Student: What is the target?

Tutor: It is a DUF4102 domain-containing protein from Acinetobacter, or possibly one domain of it. The site spans several strands and loops and the N-terminal tail.

Student: Here is the target sequence: MPKVIISLSDSKIKSVISTHKKSLDRNIKLSDGGSLYLLLDKKDGVYWRFDYVRPITKKRATIAIGVYPAYSLAKARSKRNEFREQLTQNLDPQF

And the starting design, a 90-residue minibinder: DDALEKLLGKSFWVIVNPFDDYYELVVEAFEGEDALYIKITKEQFDKLDEFIDDDNDFWINYSKGKDELSDDEKEILEIVTKIVKEYLSQ

Tutor: All structures and outcomes here are computed, with no experimental backing. Each design is compared with the best so far, the reference.

Student: Will the target be bound less tightly after A to M at position 35 and D to Y at position 49?

Tutor: No, about equally tightly, by prediction. On strand 3, A35 grazes target P2 and V4, whereas M35 rests against target G33. On helix 2, Y49 gives up the salt bridge from D49 to target R26. The changes may offset each other, or neither may matter much. The start remains the reference.

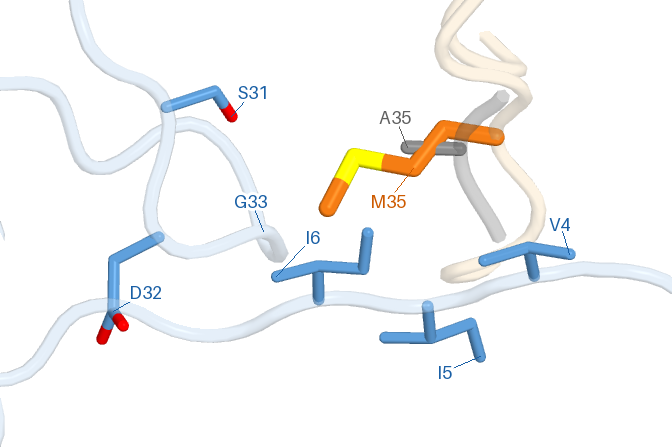
A to M at position 35 near target V4, I6 and G33, with the old side chain gray, the new one orange and target residues blue. Dashes in these pictures mark polar contacts in a single prediction; only those that persist from model to model count as bonds in the text.

Student: Explain what N to R at position 17 and G to A at position 32 do to binding.

Tutor: They impair predicted binding. N17, on strand 1, lies against target I28 and hydrogen-bonds to the backbone of target K29, while loop residue G32 skims target G34 and R84. The variant cannot be placed reliably. Arginine may be too long there, or alanine may restrict the loop.

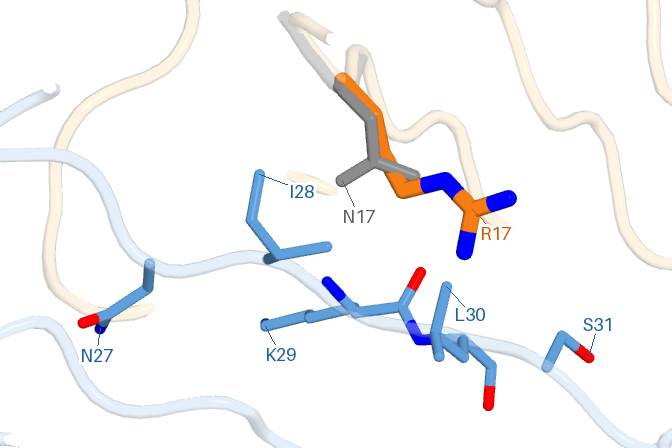
N to R at position 17, overlaid on the earlier pose, near target I28, K29 and L30.

Student: L to I at position 36: good idea or bad idea?

Tutor: Neither, really. Predicted binding holds steady. On strand 3, L36 brushes target P2 and V4, and I36 only P2, so reshaping this hydrophobic side chain probably puts little at stake.

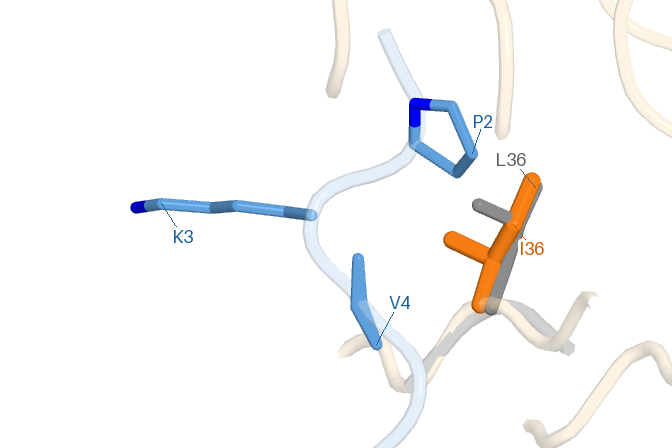
L to I at position 36 beside target P2, K3 and V4.

Student: Evaluate the effect of E to T at position 33.

Tutor: There is no discernible effect on predicted affinity. Both loop residues graze target I5, and threonine also skims target G34. Binder D54 loses its backbone hydrogen bond to target N27, at no apparent cost.

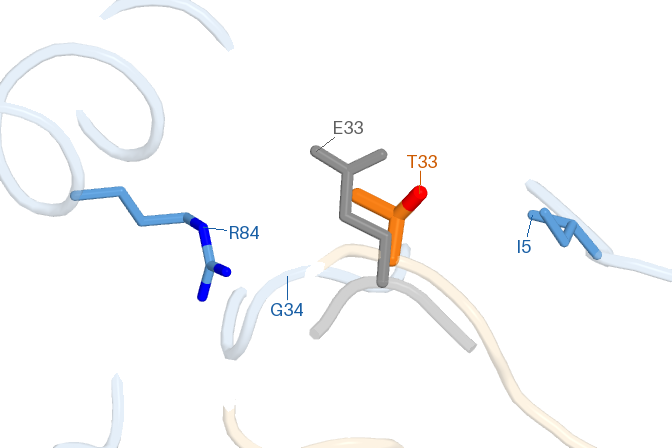
E to T at position 33 near target I5, G34 and R84.

Student: Would F to Y at position 30 and D to W at position 53 disrupt binding?

Tutor: No, modelled binding looks undisturbed. Both are loop positions. Y30 retains the packing of F30 on target V53 and adds a hydrogen bond to its backbone. W53 leans on target R26, replacing a backbone hydrogen bond. Binder D54 and D57 lose contacts, perhaps cancelling any gain.

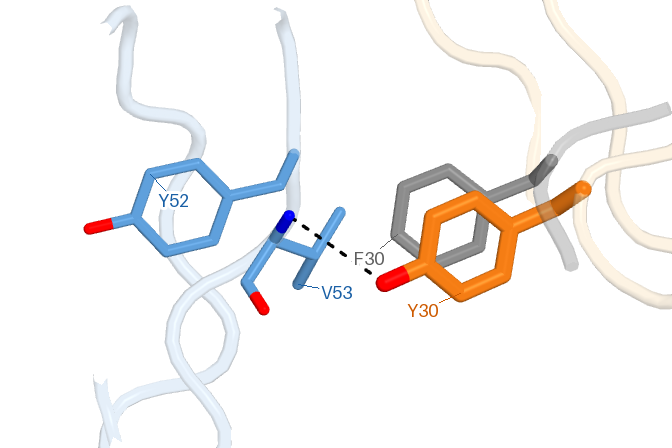
F to Y at position 30 beside target Y52 and V53.

Student: True or false: D to N at position 54 would boost affinity.

Tutor: False; predicted affinity stays level. Removing this loop charge costs a salt bridge to target K42, and a backbone hydrogen bond to target N27 goes too, while binder D20 settles against target T19. The salt bridge seems dispensable.

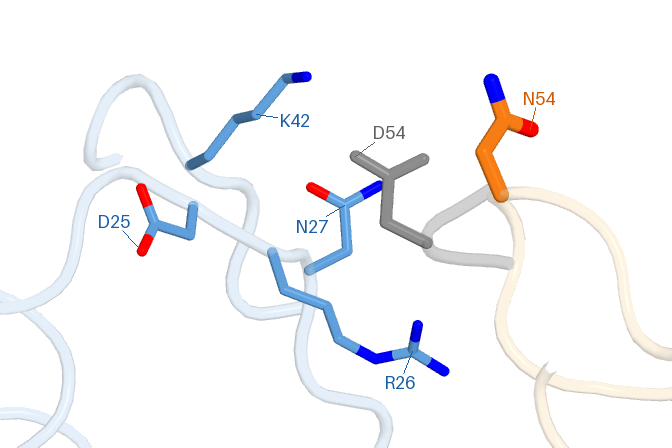
D to N at position 54 near target R26, N27 and K42.

Student: Will the target be bound less tightly after P to D at position 18 and N to S at position 56?

Tutor: Yes, less tightly, the prediction says. P18, on strand 1, nestles against target R26 and I28, whereas loop residue N56 hardly reaches target K29. No dependable pose emerges. I suspect the charge replacing proline's nonpolar ring, but neither edit appears alone.

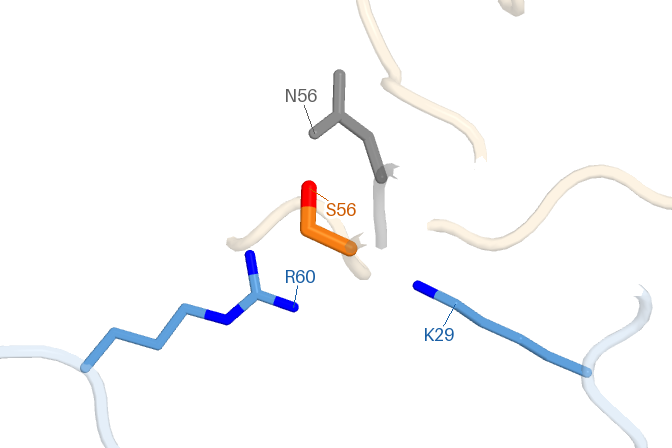
N to S at position 56 near target K29 and R60.

Student: Explain what D to E at position 55 does.

Tutor: It leaves predicted binding unchanged. Either acid in this loop only skirts target N27 and K29, so extra length seems to add little. Elsewhere, binder D20 meets target T19 and binder L88 leaves target M1.

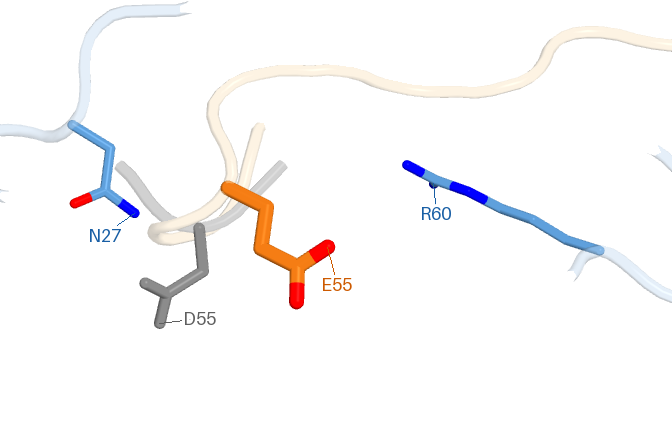
D to E at position 55 near target N27 and R60.

Student: N to G at position 17 with E to K at position 28: good idea or bad idea?

Tutor: Bad idea; predicted binding drops, and the pose becomes uncertain. Glycine removes the side chain that meets target I28 and K29. On strand 2, E28 hydrogen-bonds to target S31 and the backbone of target G34, and lysine cannot accept such bonds. Either loss could be responsible.

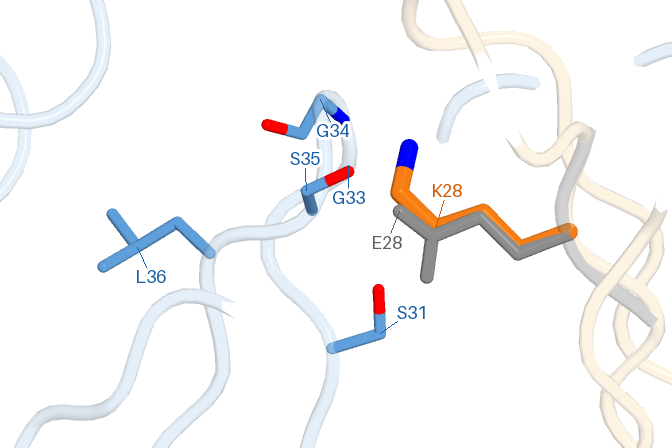
E to K at position 28, overlaid on the earlier pose, near target S31, G34 and S35.

Student: Evaluate E to D at position 28 with E to Q at position 31.

Tutor: Computed affinity is about the same. D28 trades the bonds of E28 for one to the backbone of target S35, suggesting that a shorter acceptor can serve. Loop position 31 grazes target R84 either way, and binder D57 stops packing against target K29.

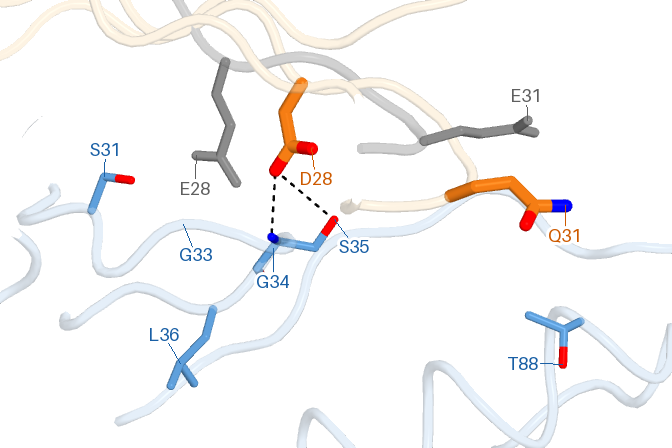
E to D at position 28 and E to Q at position 31, with target S31, G34 and S35.

Student: Would E to A at position 33 disrupt binding?

Tutor: No, it looks undisturbed in the model. Alanine brushes target I5 just as glutamate does, so the long acidic side chain appears to contribute little.

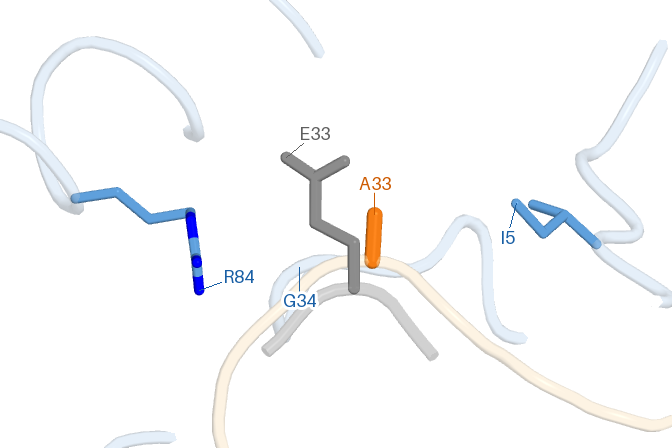
E to A at position 33 near target I5, G34 and R84.

Student: True or false: E to D at position 33 would boost affinity.

Tutor: False; expected affinity stays level. Aspartate exchanges the slight contact with target I5 for a salt bridge to target R84. Exposed charge pairs compete with water, which may be why it earns nothing.

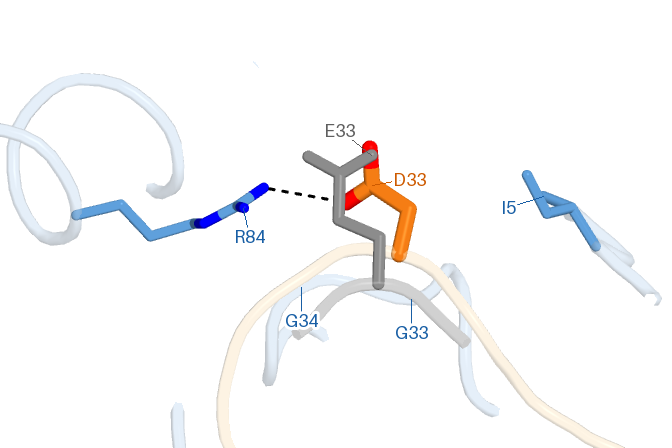
E to D at position 33 near target I5, G33 and R84.

Student: Will the target be bound less tightly after V to I at position 16 and N to V at position 17?

Tutor: Yes, less tightly in the prediction, with no trustworthy pose. In the reference, binder V16 on strand 1 makes a backbone hydrogen bond to target R26, which isoleucine could in principle retain. V17, however, lacks the amide that N17 offers target K29. Every design replacing N17 so far fares worse, which implicates it, though each carries a second edit.

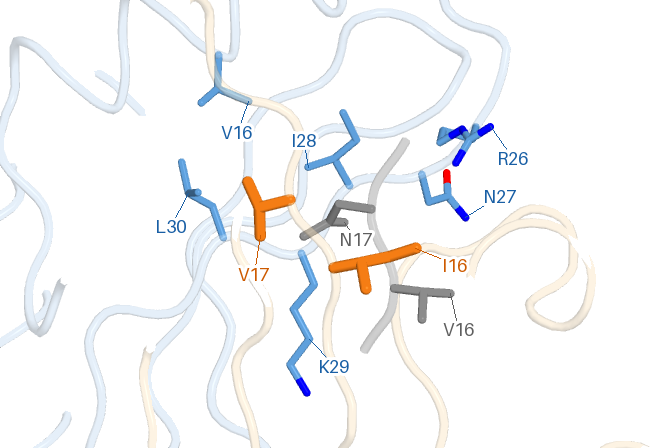
V to I at position 16 and N to V at position 17 near target R26, I28 and K29.

Student: Explain what Y to N at position 37 does.

Tutor: It enhances predicted binding, and this design becomes the reference. On strand 3, asparagine keeps tyrosine's contact with target I6 but loses its hydrogen bond to the backbone of target S31. Binder A35 now pairs backbone to backbone with target V4, and binder F19 reaches target V16. Removing the bulky ring may let the target's tail lie against the strand.

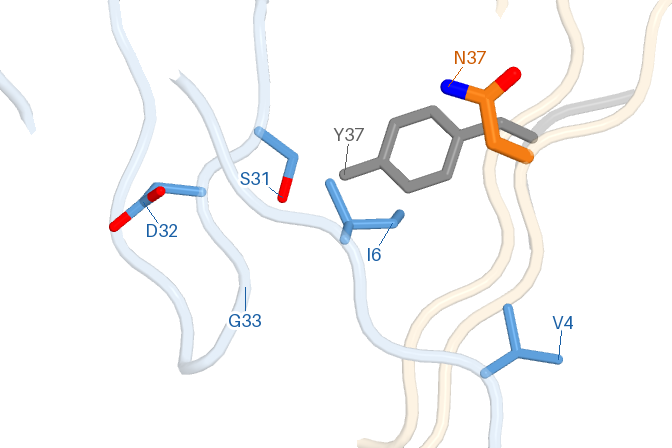
Y to N at position 37 near target V4, I6 and S31.

Student: D to K at position 57: good idea or bad idea?

Tutor: Good idea; predicted affinity rises, so the edit joins N37 in the reference. In this loop, D57 forms salt bridges with target K29 and R60 but sits near the like charge of target D51. K57 instead lies against target Y37 and D51, hydrogen-bonds to target S31 and makes a backbone hydrogen bond with D51. Binder D53 and D54 gain contacts, while binder E28 loses some. Relieved repulsion and new packing plausibly outweigh the lost bridges.

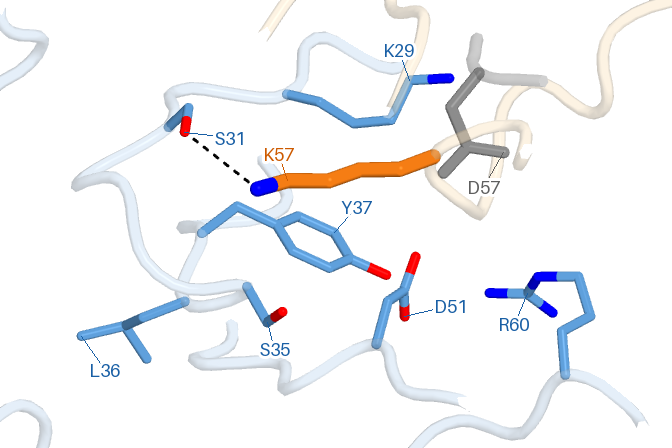
D to K at position 57 among target K29, S31, Y37, D51 and R60.

Student: Evaluate D to G at position 53.

Tutor: Predicted affinity shows no clear change, so the reference stands. This position's backbone hydrogen bond moves from target K29 to R26, and such bonds need no side chain. Binder E28 gains contacts as binder W13, I15 and D54 lose some.

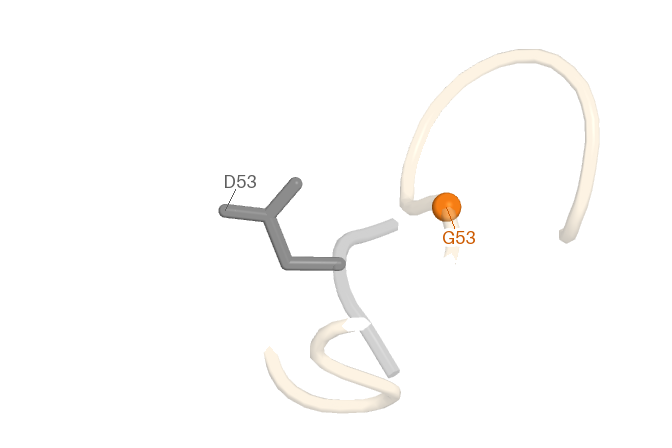
D to G at position 53, with the old binder overlaid on the new pose and no target residue close enough to draw.

Student: Would E to D at position 31 and N to Q at position 37 disrupt binding?

Tutor: No, they greatly enhance predicted binding, giving a new reference. D31 keeps the backbone hydrogen bond that E31 now makes to target R84. N37 by this stage only grazes target I6, whereas the longer Q37 packs against target V4 and I6. Binder L7 and L36 also engage the tail, though binder D55 loses a bond to target R49. Glutamine may offer reach without tyrosine's bulk, but the credit belongs to the pair.

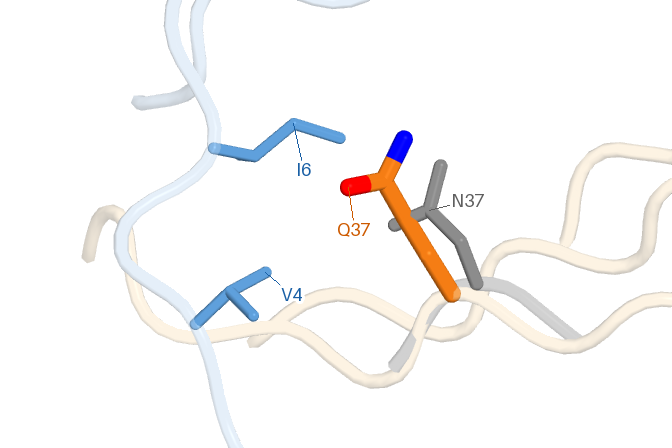
N to Q at position 37 beside target V4 and I6.

Student: True or false: Y to R at position 87 would boost affinity.

Tutor: False; predicted affinity falls sharply, and the reference stands. Y87, on helix 3, rests against target P2, while arginine finds no lasting partner. Binder L7, E33 and L36 also lose contacts with target K3, I6 and P2, respectively. Aromatic rings stack well on proline, so tyrosine probably anchors the tail.

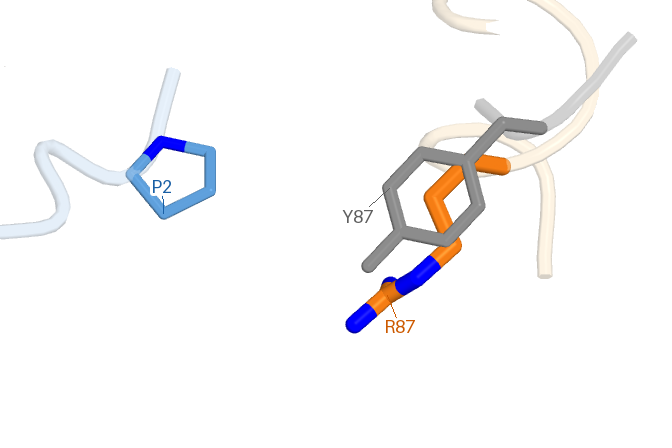
Y to R at position 87 beside target P2.

Student: Which design is best overall?

Tutor: The one carrying D31, Q37 and K57, whose predicted interface is confident and far better than the start's: DDALEKLLGKSFWVIVNPFDDYYELVVEAFDGEDALQIKITKEQFDKLDEFIDDDNKFWINYSKGKDELSDDEKEILEIVTKIVKEYLSQ

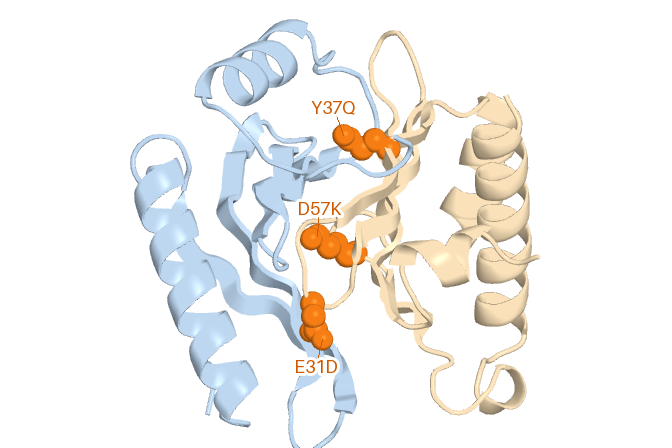
The final complex, with the target pale blue, the binder pale orange and side chains differing from the start as orange spheres.

Student: What does this target want from a binder?

Tutor: The predictions favor holding its tail, from P2 to I6, with an aromatic at binder position 87, packing from L7 and L36, backbone pairing from A35, and Q37, which comes with D31. They favor lysine at binder position 57, facing target D51 and Y37.

They also support keeping the binder's N17 amide, nonpolar P18 and an acceptor at position 28, though that evidence comes from paired edits. Binder F19 packs against target I28 and L30, and binder W13, F30 and W59 gather around target V53. Binder positions 33 and 53 to 55 tolerate the substitutions tried.

The predictions argue against arginine at binder position 87, a bulky ring at 37 and an acid at 57, and against assuming that another salt bridge means tighter binding.